Biochemist: The target is the peptidase YpeB-like protein from Arenicella, or possibly one domain of it: MKHLNTLAAASSLLVATLAPIHSAQAAEVSSAGQAISICKEKAQIAHPDYKMSKSTKIREKRGVYNITLKVITEAENIKAYCKVTKDGEVSYAKA

The starting nanobody, numbered sequentially along its chain, is: QVQLQESGGGLVQAGGSLRLSCAASGSIGENSYTTWYRQAPGKQREWVATMFDDGEINYASSVEGRFTLSRDNAKNTVYLQMNSLKPEDTAVYYCNLDDDDGNYWGQGTQVTVSS

Here is the predicted structure of the unmutated complex.
């Protein structure tokens, strides 16, 4: 038995709900505090057993923030390096 | 280089107290911080508490309100005061020190809490 209900074509209601504007990464990064926050977010994503982190160094050079994070996970302490540009581009790597 | 020595572990009844010490010797580099971890038999290592060089302290939720970190800078020693001990606090407690030059572990001290 086949239901050939083609009425679905009449109800293709495309509600393109605009996603809430939550991304601060589209905005210019203009302070060390913003750059540190971005790095901490990357650390949370990179480490599933993440507990917390703290910046131990920050250096700005030619619009790039160079940040050293100390990341505390459930099992270990991890040193990480993070670079954040004024345009919000981020690179993150474990030491 | 840094060498770490834990001490102060032992056997204690539930509800009791112990104070652990993590004494650092050698040359401590910049941006140091000290963390206590613990590991019970057959379990994964667990973060307990961290003290940063600026004095900021953070505790795991399982120990907050019962455990207190403190530091004696003259002795390069971090203390973990453990109050209201429970059998589930039984573990080998390790201190870790990380600085700009390296990451260092002590050998651990056994804490056993009996009911």
């Amino acid at each position: 038995m086949k239901h050939l209900n083609t009425l679905a074509a009449a109800s293709s209601l495309l509600v393109a709900t605009l996603a809430p504007i939550h991304s601060a990464q589209a905005a210019e990064v203009s302070s060390a505090g913003q750059a540190i926050s971005i790095c901490k977010e990357k650390a949370q994503i990179a480490h599933p057993d993440y507990k917390m982190s703290k910046s131990t160094k920050i250096r700005e050079k030619r619009g790039v923030y160079n940040i050293t994070l100390k990341v505390i996970t459930e099992a270990e302490n991890i040193k990480a390096y993070c670079k954040v540009t004024k345009d919000g581009e981020v690179s993150y790597a474990k030491a | 280089q840094v060498q770490l020595q834990e001490s102060g572990g032992g056997l204690v009844q539930a509800g009791g107290s112990l104070r652990l010490s993590c004494a650092a010797s050698g040359s401590i580099g910049e941006n140091s911080y000290t963390t206590w971890y613990r590991q019970a038999p057959g379990k994964q290592r667990e973060w307990v508490a961290t003290m940063f060089d600026d004095g900021e302290i953070n505790y795991a939720s399982s120990v907050e309100g019962r455990f207190t970190l403190s530091r004696d800078n003259a002795k390069n020693t971090v203390y973990l005061q453990m109050n209201s001990l429970k059998p589930e606090d039984t573990a080998v407690y390790y201190c870790n020190l990380d600085d700009d030059d390296g990451n260092y572990w002590g050998q651990g001290t056994q804490v056993t809490v009996s009911s």

Structural biologist: All the structures and outcomes here are computed predictions for the interface, not measurements.

Biochemist: What does the nanobody edit Asp100→Asn do in the first trial?

Structural biologist: It is predicted to impair binding. This CDR3 aspartate forms a salt bridge with target Lys57, whereas neutral asparagine only grazes target Lys70 and Lys79. Binder Asp99 also loses its backbone hydrogen bond to Lys79. Negative charge seems useful among these lysines.

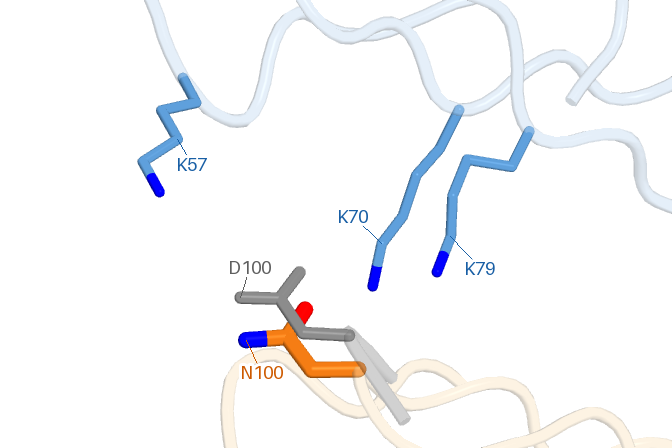
Asp100→Asn near target Lys57, Lys70 and Lys79, with the old side chain gray, the new one orange and target residues blue. Each close-up shows one of several predicted models, with close polar atoms joined by dashes; the text counts only contacts that most of the models share.

Biochemist: And Tyr33→Phe + Asn103→Asp?

Structural biologist: The pair is predicted to be strongly deleterious. Tyr33 in CDR1 rests against target Lys70, Ile72 and Asn77, and Asn103 in CDR3 brushes Asn77. The variant has no reliable docking, so I can't separate the missing hydroxyl from the added charge.

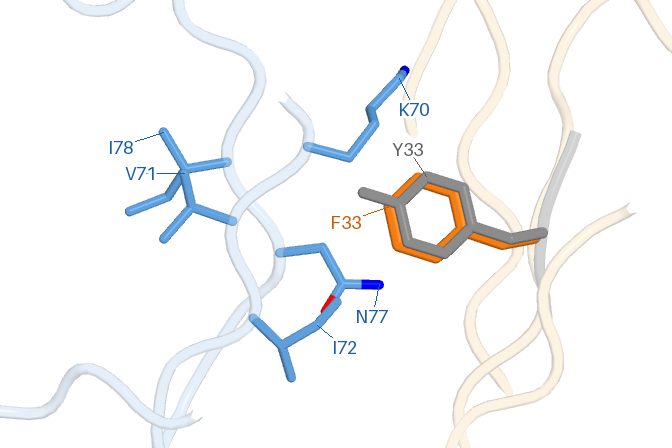
Tyr33→Phe with target Lys70, Ile72 and Asn77.

Biochemist: What about Thr50→Met, in CDR2?

Structural biologist: Predicted binding suffers badly. Threonine just reaches target Ile72, and with methionine the complex becomes uncertain. There may be too little room for a longer side chain.

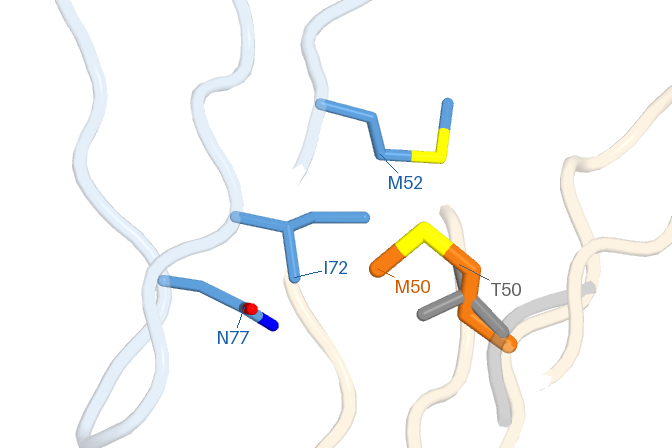
Thr50→Met overlaid on the earlier design's pose, near target Met52, Ile72 and Asn77.

Biochemist: How does Glu56→Trp + Asn58→Leu fare?

Structural biologist: It is predicted to impair binding severely. In CDR2, Glu56 lies along target Lys54 and pairs with its charge, while Asn58 meets target Met52. No dependable pose emerges. Losing the salt bridge could contribute, but either edit may be responsible.

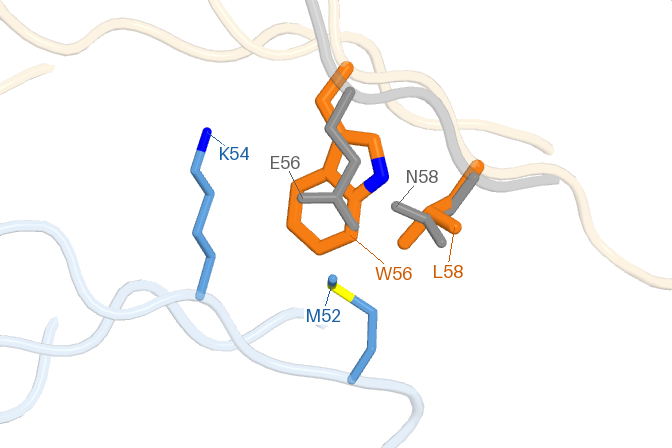
Glu56→Trp + Asn58→Leu beside target Met52 and Lys54.

Biochemist: Next, Asp54→Ser + Asn96→Ser?

Structural biologist: The prediction is strongly deleterious. Asp54 in CDR2 makes a salt bridge to target Lys54, and Asn96 in CDR3 hydrogen-bonds to target Asn77. Serine has no charge for the former and may be too short for the latter, though the variant can't be placed well enough to check.

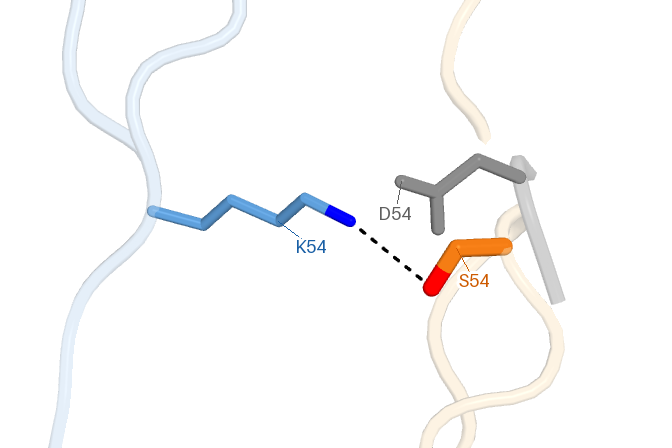
Asp54→Ser beside target Lys54.

Biochemist: What happens with Thr35→Leu + Asn58→Leu?

Structural biologist: Binding is predicted to weaken, with no trustworthy pose. Leucine can't reproduce the hydrogen bond from Thr35 in CDR1 to target Asn77. However, Leu58 appears in both this trial and the Trp56 trial, so it is also suspect.

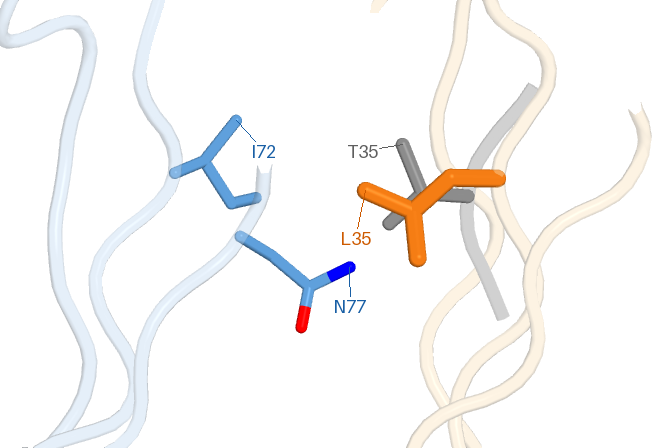
Thr35→Leu near target Ile72 and Asn77.

Biochemist: And Asn31→His + Phe52→Trp?

Structural biologist: Together they are predicted to improve binding, and both enter the working design. His31 in CDR1 keeps asparagine's contact with target Thr56. In CDR2, Trp52 covers target Met52 and Lys54 as phenylalanine does, but also reaches Ile72. Binder Trp47 gains contact with Met52 and binder Asp100 pairs with target Lys70, although Asp99 loses its backbone bond to Lys79. The larger ring plausibly covers more nonpolar surface, but neither edit is tested alone.

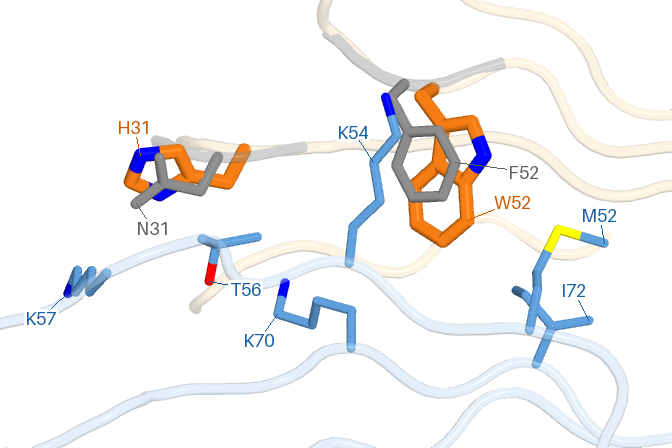
Asn31→His + Phe52→Trp with target Met52, Lys54, Thr56 and Ile72.

Biochemist: What does Glu56→Tyr + Asn58→Phe do?

Structural biologist: It is predicted to be deleterious. Tyr56 gives up the salt bridge to target Lys54 and finds no lasting contact, while Phe58 simply stays against target Met52. Binder Asp53 takes up Lys54, but Asp100 loses its bonds to target Lys70 and Lys79. The new rings apparently don't repay those losses.

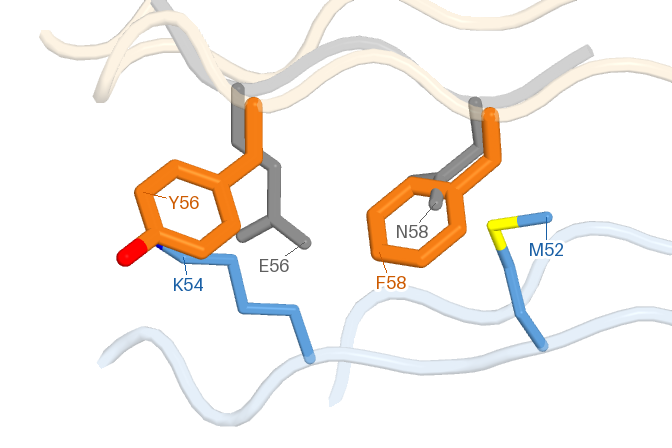
Glu56→Tyr + Asn58→Phe beside target Met52 and Lys54.

Biochemist: How about Trp52→Asn + Asp98→Thr?

Structural biologist: A large loss of binding is predicted. The edits remove the ring spanning target Met52, Lys54 and Ile72, along with the salt bridge from Asp98 in CDR3 to target Lys70. The docking is uncertain, but small, polar asparagine seems a poor substitute for that ring.

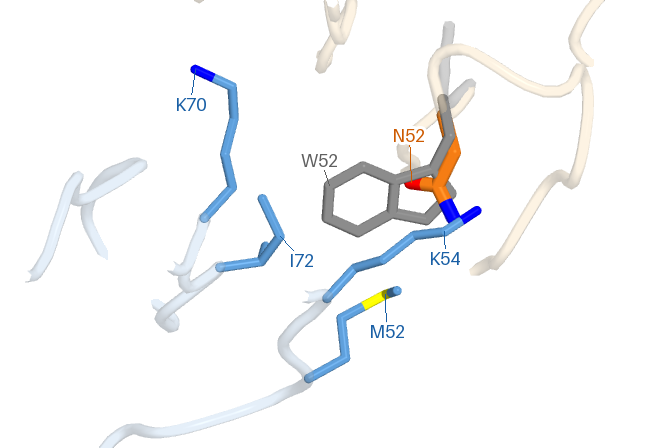
Trp52→Asn with target Met52, Lys54, Lys70 and Ile72.

Biochemist: And Trp52→Tyr + Asp98→Phe?

Structural biologist: This pair is also predicted to be strongly deleterious. The same contacts are at stake, and no convincing complex forms. Keeping an aromatic at binder position 52 isn't enough here, although Phe98 could equally be the problem.

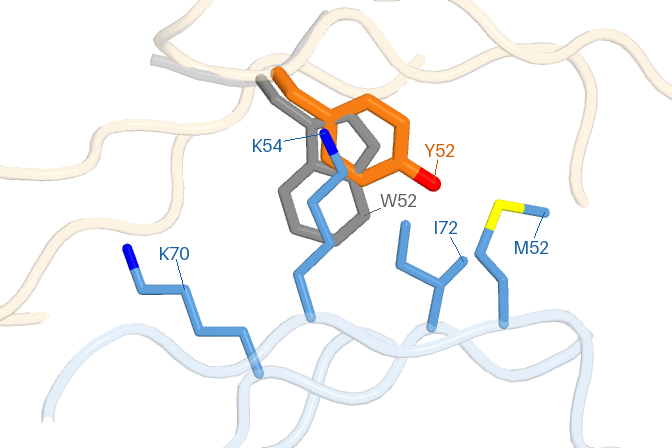
Trp52→Tyr with target Met52, Lys54, Lys70 and Ile72.

Biochemist: What about Asp99→Val?

Structural biologist: It is predicted to be neutral and isn't kept. Asp99 only skims target Lys70 and Lys79, and valine makes no consistent contact. Binder Tyr33 shifts from target Ile72 and Asn77 toward Thr56, and Trp52 gains some packing, with no net effect. This CDR3 side chain seems to contribute little.

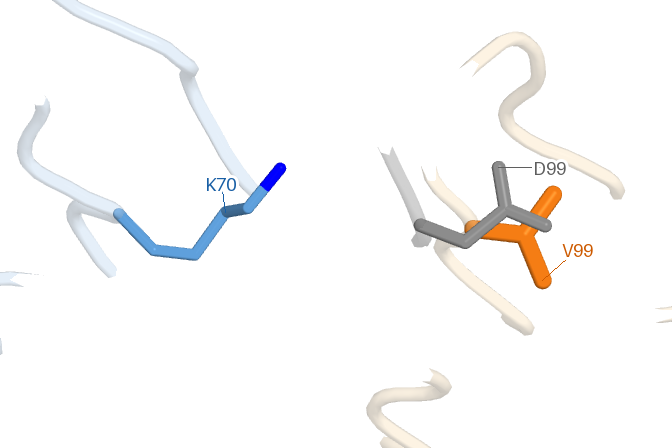
Asp99→Val near target Lys70.

Biochemist: What comes of Thr50→Phe?

Structural biologist: It is predicted to impair binding sharply. Threonine's light contact with target Ile72 gives way to an unresolved pose. As with methionine, crowding is the likely reason.

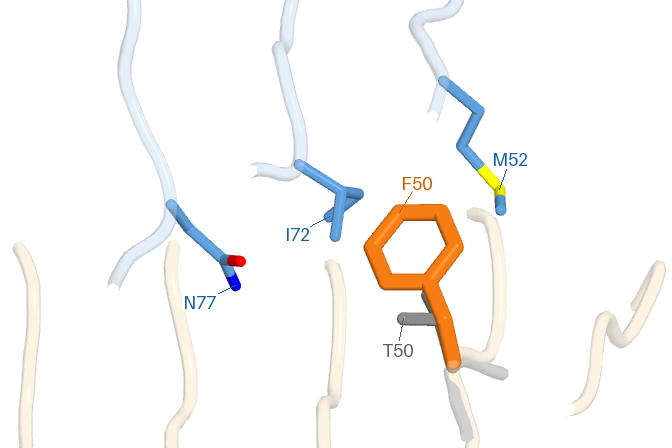
Thr50→Phe overlaid on the earlier design's pose, near target Met52, Ile72 and Asn77.

Biochemist: And Asn96→Thr + Asp98→Leu?

Structural biologist: The combination is predicted to be beneficial and joins the working design. Thr96 preserves the hydrogen bond to target Asn77. Leu98 trades the Lys70 salt bridge for packing against target Lys70, Asn77 and Ile78, and binder Trp52 picks up target Ser53. Lysine's long hydrocarbon stem can suit a nonpolar neighbour, which may explain the gain, though the edits share the credit.

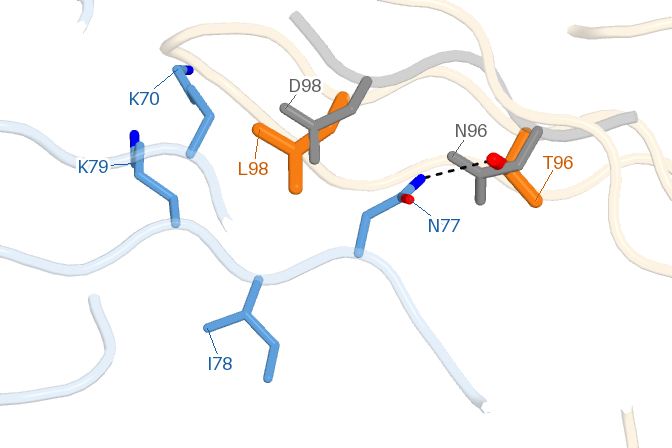
Asn96→Thr + Asp98→Leu with target Lys70, Asn77, Ile78 and Lys79.

Biochemist: What does Tyr33→Leu do?

Structural biologist: It is predicted to improve binding greatly, and the working design takes it on. Leucine touches the same target residues as tyrosine, Lys70, Ile72 and Asn77, so the contacts don't explain the gain. A compact, branched side chain may fit there better than a ring.

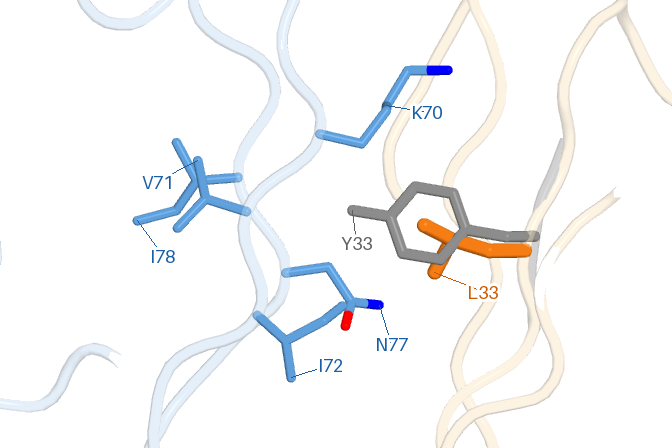
Tyr33→Leu with target Lys70, Ile72 and Asn77.

Biochemist: How does Thr96→Leu + Asp100→His turn out?

Structural biologist: Predicted binding falls steeply. Leu96 can't make threonine's hydrogen bond to target Asn77, and binder Tyr37 loses its bonds to that residue too. His100 keeps the backbone bond to target Lys79 but drops the Lys70 salt bridge, which binder Asp53 takes over. Binder His31 also leaves target Thr56.

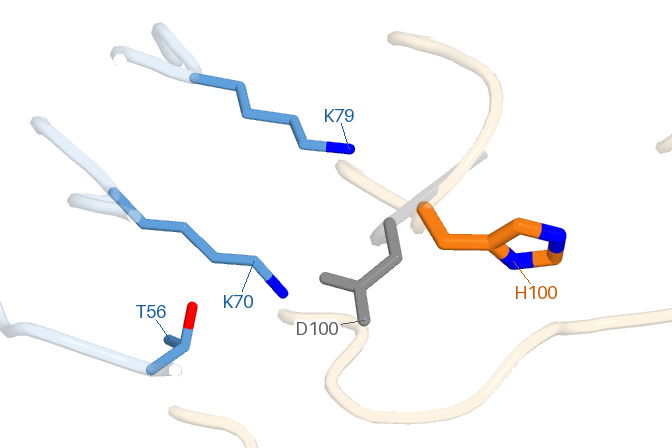
Asp100→His with target Thr56, Lys70 and Lys79.

Biochemist: And Thr50→Ser + Asn103→Ser?

Structural biologist: The predicted effect is neutral, so the working design stands. Ser50 has less contact with target Ile72 than threonine has. The hydrogen bonds from binder positions 103 and 96 to target Asn77 disappear, while binder Thr35 settles against it. Position 50 seems to tolerate shrinking better than growing.

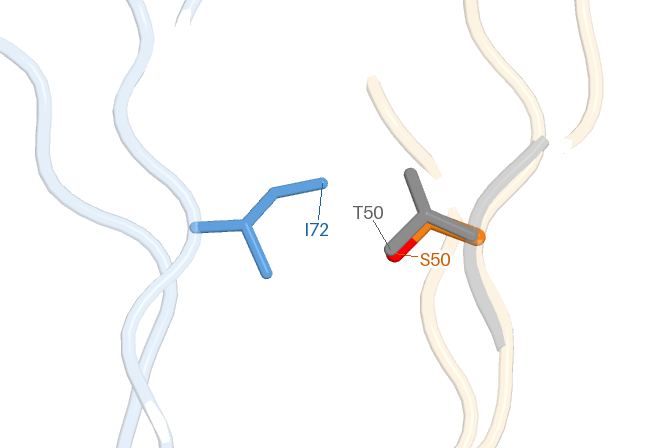
Thr50→Ser beside target Ile72.

Biochemist: What about Thr96→Leu alone?

Structural biologist: That is predicted to be deleterious. Leucine makes only glancing contact with target Asn77 in place of a hydrogen bond, and binder Tyr37 loses its bond to the Asn77 backbone. The drop is smaller than with His100 included, suggesting that replacing Asp100 has its own cost.

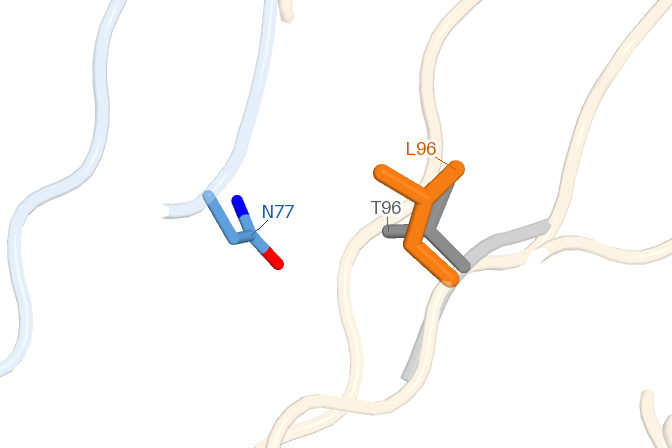
Thr96→Leu beside target Asn77.

Biochemist: And Leu33→Gln + Asn58→Gln?

Structural biologist: They are predicted to impair binding. Gln33 loses leucine's packing with target Lys70 and hardly reaches Ile72 and Asn77, whereas Gln58 keeps the contact with target Met52. Binder Thr35 loses its bond to Asn77, and Leu98 leaves target Ile78. The polar residue at 33 is the likelier cause, though it isn't isolated.

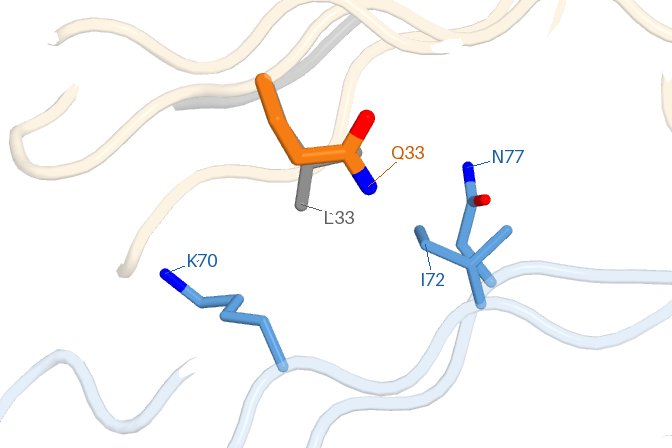
Leu33→Gln with target Lys70, Ile72 and Asn77.

Biochemist: Which design comes out best overall?

Structural biologist: The one carrying Asn31→His + Tyr33→Leu + Phe52→Trp + Asn96→Thr + Asp98→Leu. It is predicted to bind far better than the start, with a confidently modelled interface.

Its sequence is: QVQLQESGGGLVQAGGSLRLSCAASGSIGEHSLTTWYRQAPGKQREWVATMWDDGEINYASSVEGRFTLSRDNAKNTVYLQMNSLKPEDTAVYYCTLLDDDGNYWGQGTQVTVSS

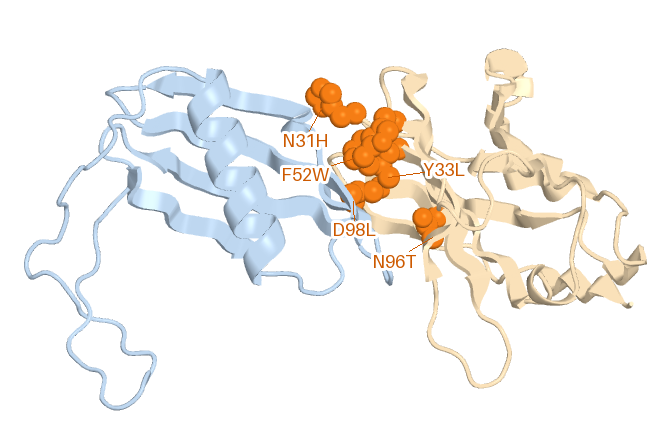
The whole final complex, with the target pale blue, the binder pale orange and side chains that differ from the start as orange spheres.

Biochemist: So what does this target want from a binder?

Structural biologist: The predictions favor nonpolar coverage of the target strands around Met52, Lys70, Ile72 and Ile78, using tryptophan at binder position 52 and leucines at 33 and 98. Leu33 has the clearest individual support. They also favor hydrogen bonds to target Asn77 from small polar residues at binder positions 35 and 96, and acids at 54, 56 and 100 facing target Lys54 and Lys70.

The nanobody's framework Tyr37, Arg45 and Trp47, never edited, hold the target's Glu74–Glu76 loop through packing and backbone hydrogen bonds. Binder position 99 appears tolerant.

The predictions argue against bulk at binder position 50, leucine at 96 and removing the charge at 100. Less certainly, because those edits come in pairs, they disfavor aromatics at 56, large hydrophobic residues at 58 and glutamine at 33.